# A nanobody against an Asp23/Gls24 family protein

Our starting design was a nanobody that laid its CDR3 loop along a strand of its target, an Asp23/Gls24 family envelope stress response protein from Eubacteriales.

The nanobody: QVQLVESGGGSVQPGGSLRLSCVVSGYTFSITSMGWFRQVPGKGLEWVSGINLRSGSTYYADSVKGRFTISQDNAKNTVYLQMNSLKPEDTAMYYCAAEEVIEDLGVILIYWGKGTQVTVSS

The target: MEPKNNKATGSMKISEEVVATIVKSVLSEIEGVHSLATRPVAPSEMLMKNASLKPITIYLSADVAAIDICVNLCFGVKLKSIAEQIQQKVKDTVQDMTGIAVSKVNVFVAGAKPKEQA

I'll number each chain sequentially, without an antibody scheme. Every structure and binding effect here was computed and would need confirming by experiment.

Binder G106, I108 and I110 made backbone hydrogen bonds with target V107 and V109, much as neighbouring strands do in a sheet. On one face, binder V107 and L109 met target L79, in a helix. On the other, binder I108 and I110 lay against target F108. Nearby, binder F37, W47 and Y59 touched a target loop at P40, M46 and P43, respectively.

## Y59F and I110P

The Y59F, I110P design was predicted to bind less avidly than the start. Binder Y59 had touched target P43, while I110 had hydrogen-bonded to the backbone of target V109. The mutant could not be placed reliably. Proline lacks an amide hydrogen and may have spoiled the strand pairing, though Y59F could have contributed.

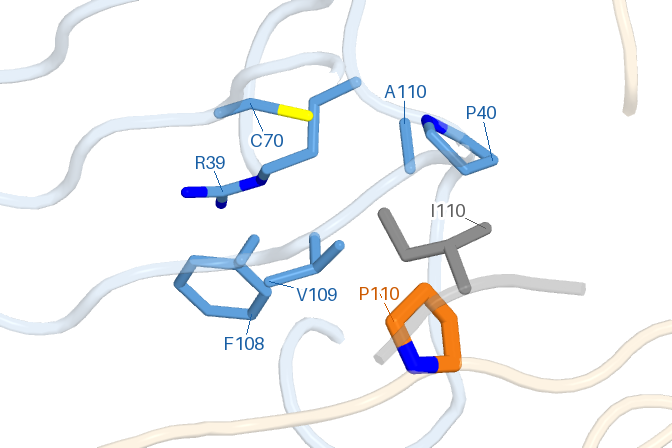
I110P, with the old side chain gray, the new one orange, and target residues including P40, F108 and V109 blue. Each close-up shows one of several predicted models, with close polar atoms joined by dashes; the text follows the consensus of the predictions, so the two can differ.

## S33Y and E99V

Set against the start, the S33Y, E99V design was computed to be inferior. Binder S33, in CDR1, had grazed target A42 and P43, while E99, in CDR3, had rested on A42 near the like-charged target E45. No dependable pose emerged, and any relief from removing that charge apparently fell short.

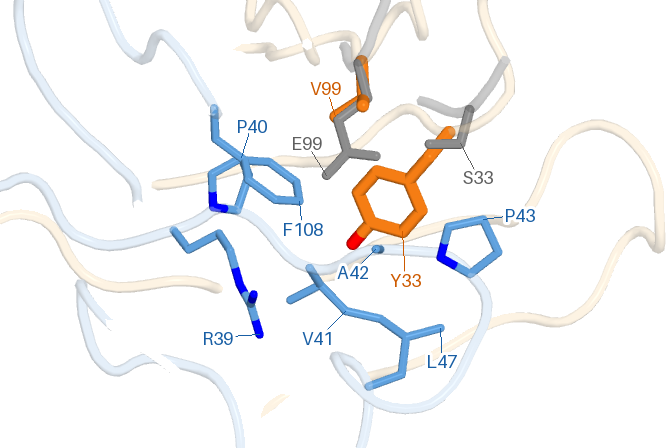
S33Y and E99V beside target P40, A42 and P43.

## Y59V and I110Y

Consider Y59V with I110Y. Predicted affinity was lowered relative to the start. These mutations shortened the CDR2 side chain that had reached target P43 and put a ring where isoleucine had met target P40 and F108. With the new pose uncertain, this pair could not tell us which mattered.

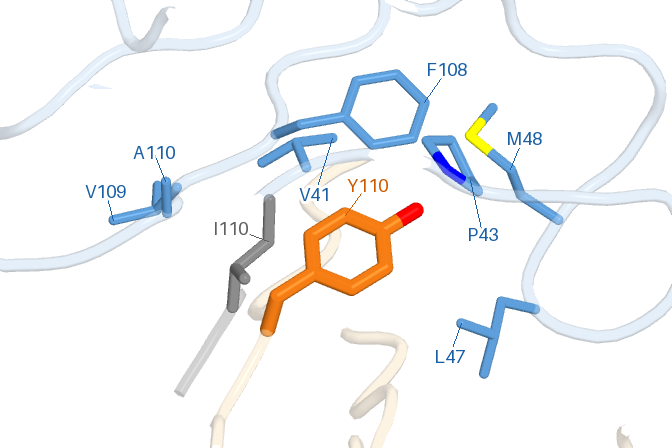
I110Y among target V41, P43, L47 and F108.

## V107A and I110G

With V107A and I110G, the modelled grip was looser than at the start. Both mutations stripped hydrophobic surface from CDR3, where it had met target L79 on one face and P40 and F108 on the other. Lost packing is a plausible cause, though there was no trustworthy pose to check.

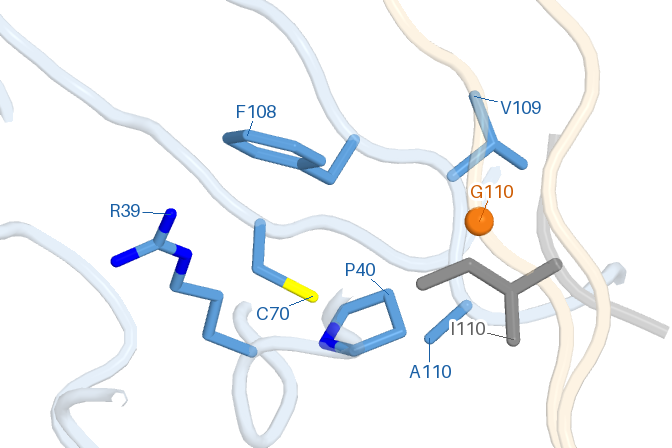
I110G near target R39, P40, F108 and A110.

## V107I and I110Y

Here's my read on V107I with I110Y: a predicted gain in affinity over the start. The pose shifted, and the longer binder I107 lay against target A83 and Q87 instead of L79. Binder Y110 kept the backbone bond to target V109, still touched P40 and F108, and added a hydrogen bond to R39. Binder F37 moved from target P40 to P43, and binder I102 reached target K80.

I110Y had lost alongside Y59V, so its companion mutation seemed to matter. This pair was carried forward as the best design so far.

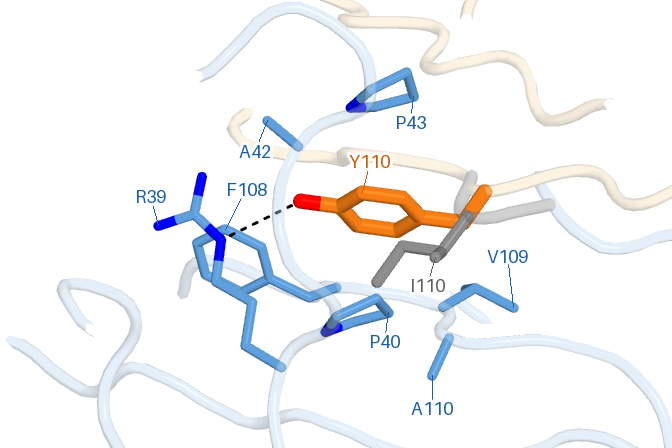
I110Y with target R39, P40, F108 and V109.

## I108F and Y110P

The I108F, Y110P design was expected to bind far less avidly than the best design so far. Both binder positions had bonded to the target strand's backbone and touched its F108. The model settled on no convincing arrangement. Proline at 110 had now appeared in two losses, consistent with disrupted pairing, although it was never tested alone.

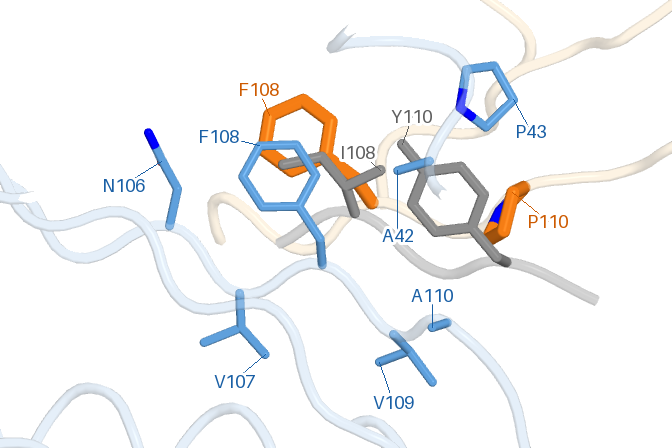
I108F and Y110P along target N106, V107, F108 and V109.

## L109T and Y110F

Compared with the best design so far, L109T with Y110F gave far inferior predicted binding. Threonine offered less hydrophobic surface than the leucine that had covered target L79 and V109, and phenylalanine lacked the hydroxyl of a tyrosine that had bonded to target R39. Either could have mattered, and the new contacts remained unresolved.

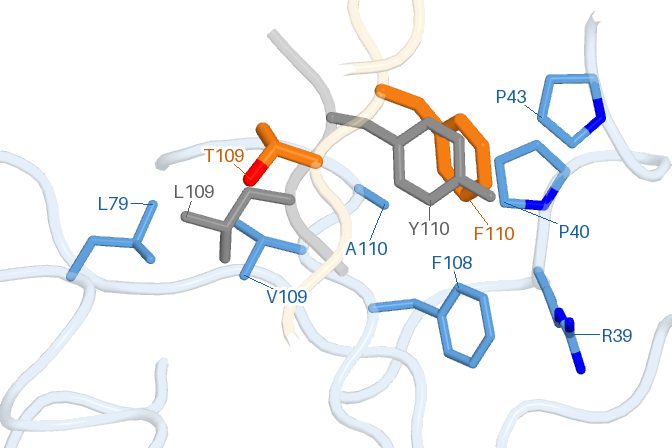
L109T and Y110F near target R39, L79 and V109.

## L105Y and I107K

Now consider L105Y with I107K. Computed affinity fell far below that of the best design so far. Binder L105 had bonded through its backbone to target Q87, and I107 had sat against target A83 and Q87. No reliable pose resulted, but I suspect that burying a charged lysine against this helix was costly.

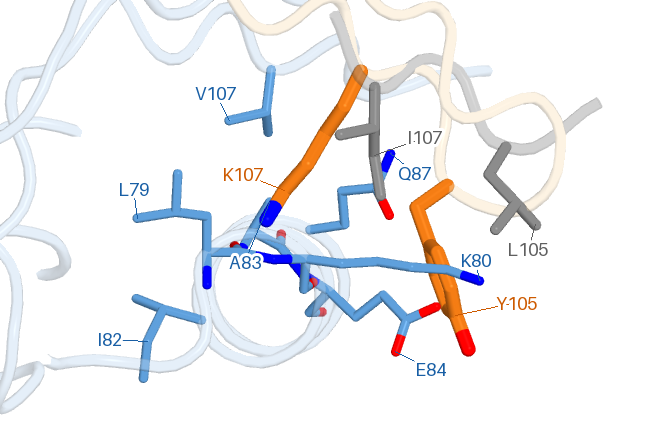
L105Y and I107K laid onto the earlier design's pose, beside target K80, A83, E84 and Q87.

## L109Y and Y110L

The predicted grip of the L109Y, Y110L design was much looser than that of the best design so far. The swap put a bulky ring where leucine had fitted against target L79 and V109, and removed the tyrosine that had bonded to target R39. Without a credible pose, crowding remains a guess.

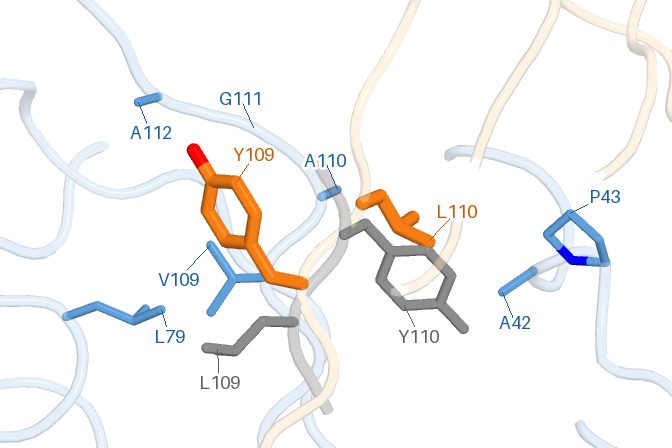
L109Y and Y110L with target P43, L79, V109 and A110.

## E99P and L105V

My read on E99P with L105V: a large predicted loss against the best design so far. Binder E99 had touched target P43, and the L105 backbone had bonded to target Q87. Proline and the beta-branched valine both restrict the backbone and might have reshaped CDR3, but the mutant's placement was too uncertain to say.

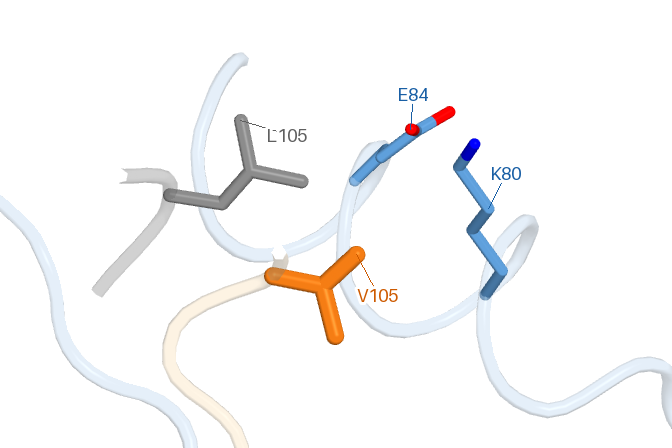
L105V beside target K80 and E84.

## D104E and I108W

The D104E, I108W design was predicted to bind more avidly than the best design so far. Binder W108 kept the backbone bonds to target V107 and V109 and spread across target N106 as well as F108. Binder G106 also regained a backbone bond to target Q87.

Binder position 104 made no lasting contact before or after, so the broad indole ring is the likelier explanation, though it wasn't isolated. Both mutations were kept.

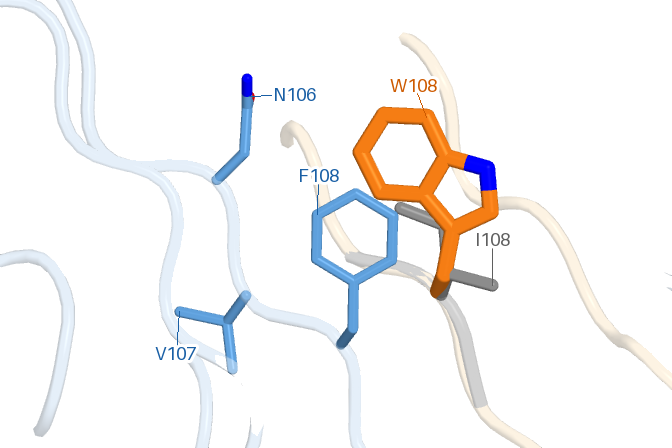
I108W over target N106, V107 and F108.

## S57D and G106N

Set against that new best, the S57D, G106N design was computed to be superior. Binder N106 preserved glycine's backbone bonds to target Q87 and V107, and now had a side chain to lean on the target's own N106. Binder position 57, in CDR2, had no steady partner in either form.

Farther off, binder S33 gained a hydrogen bond to the backbone of target S44, while binder F37 and W47 picked up target M46 and L47. The credit can't be divided, and both mutations went forward.

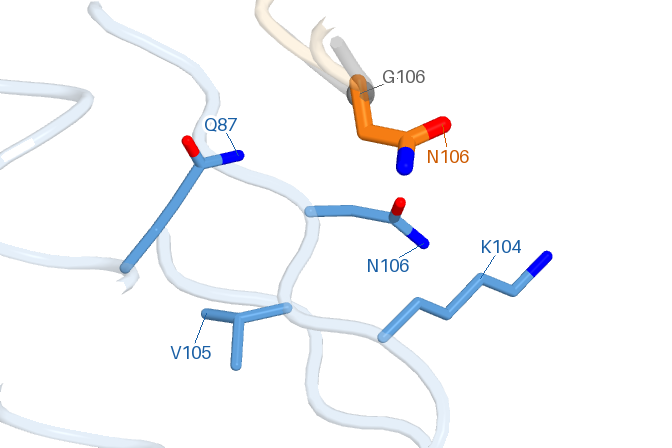
G106N near target Q87, K104, V105 and N106.

## E99Y and L105V

Take E99Y with L105V. Relative to the best design so far, predicted affinity dropped sharply. Binder E99 had touched target A42, and L105 had stretched along target K80 and E84. No secure pose was found. The shorter valine may have reached that helix poorly, but both designs containing it also changed position 99.

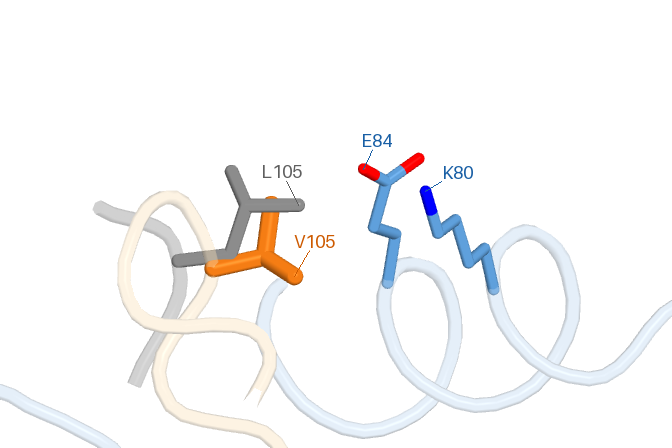
L105V with target helix residues K80 and E84.

## S33R and L109K

With S33R and L109K, the modelled grip was far looser than that of the best design so far. Binder S33 had hydrogen-bonded to target S44, whereas arginine merely brushed it. Binder K109 still touched target L79 and V109, but brought a charge to a hydrophobic patch. The pose shifted, and binder F37 lost target P43 and M46. Either mutation could have been responsible.

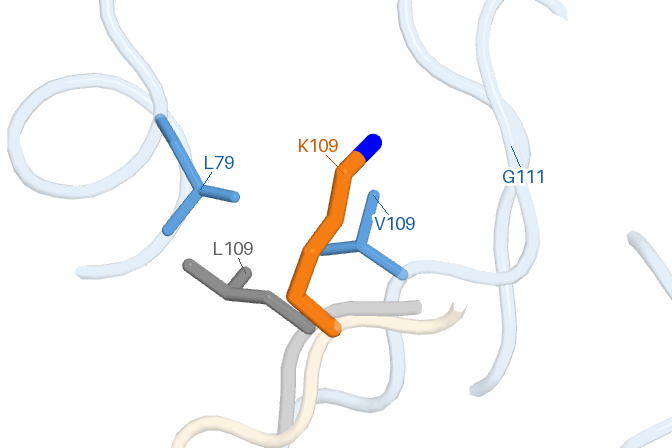
L109K beside target L79, V109 and G111.

## N106F and I107V

My read on N106F with I107V: probably no real difference in predicted affinity from the best design so far. Binder F106 kept the backbone bond to target V107 but lost target Q87 and N106, and the smaller binder V107 only skimmed the helix. These thinner contacts don't explain the tie. Neither mutation was kept.

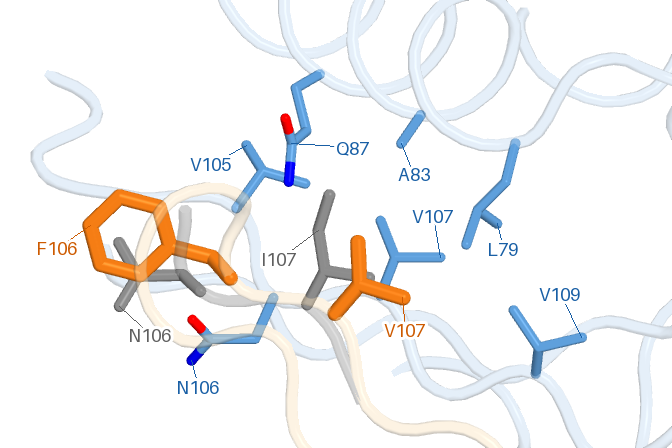
N106F and I107V among target A83, Q87, N106 and V107.

## A97D and I102L

The A97D, I102L design was expected to bind far less avidly than the best design so far. In CDR3, L102 touched target K80 as isoleucine had, while D97 lost alanine's faint contact with target P43. Binder S33 also lost its hydrogen bonds to target S44. A charge at the base of CDR3 may have unsettled the fit against that loop.

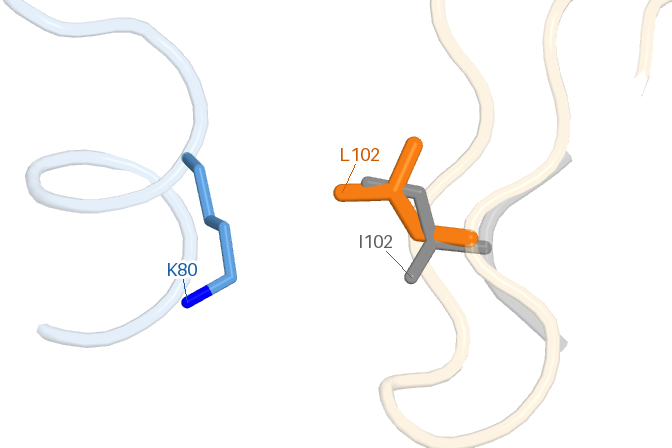
I102L next to target K80.

## V107I, I110Y, D104E, I108W, S57D and G106N together

The best design overall carried these six mutations and was predicted to bind far better than the start, with a confidently modelled interface.

Its sequence: QVQLVESGGGSVQPGGSLRLSCVVSGYTFSITSMGWFRQVPGKGLEWVSGINLRSGDTYYADSVKGRFTISQDNAKNTVYLQMNSLKPEDTAMYYCAAEEVIEELNIWLYYWGKGTQVTVSS

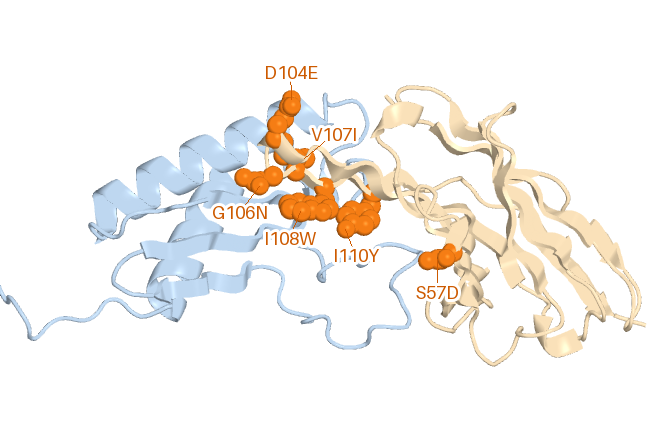
The whole final complex, with the target pale blue, the binder pale orange and side chains that differ from the start as orange spheres.

So what does this target want? The predictions favored a CDR3 whose backbone at 106, 108 and 110 paired with target V107 and V109. They favored aromatics, W108 and Y110, over target F108, and aliphatic side chains, L105, I107 and L109, toward the helix. Positions 106 and 107 allowed some latitude, since phenylalanine and valine together did about as well as asparagine and isoleucine. At the target loop, the favored arrangement had a small, polar binder S33 bonding to target S44, with binder F37 and W47 against target M46.

The predictions went against proline at binder 99 or 110, glycine at 110, bulk at 33, new charges at 97, 107 or 109, and every tested replacement of E99, L105 or L109. Because all the mutations came in pairs, each of these preferences remains an inference.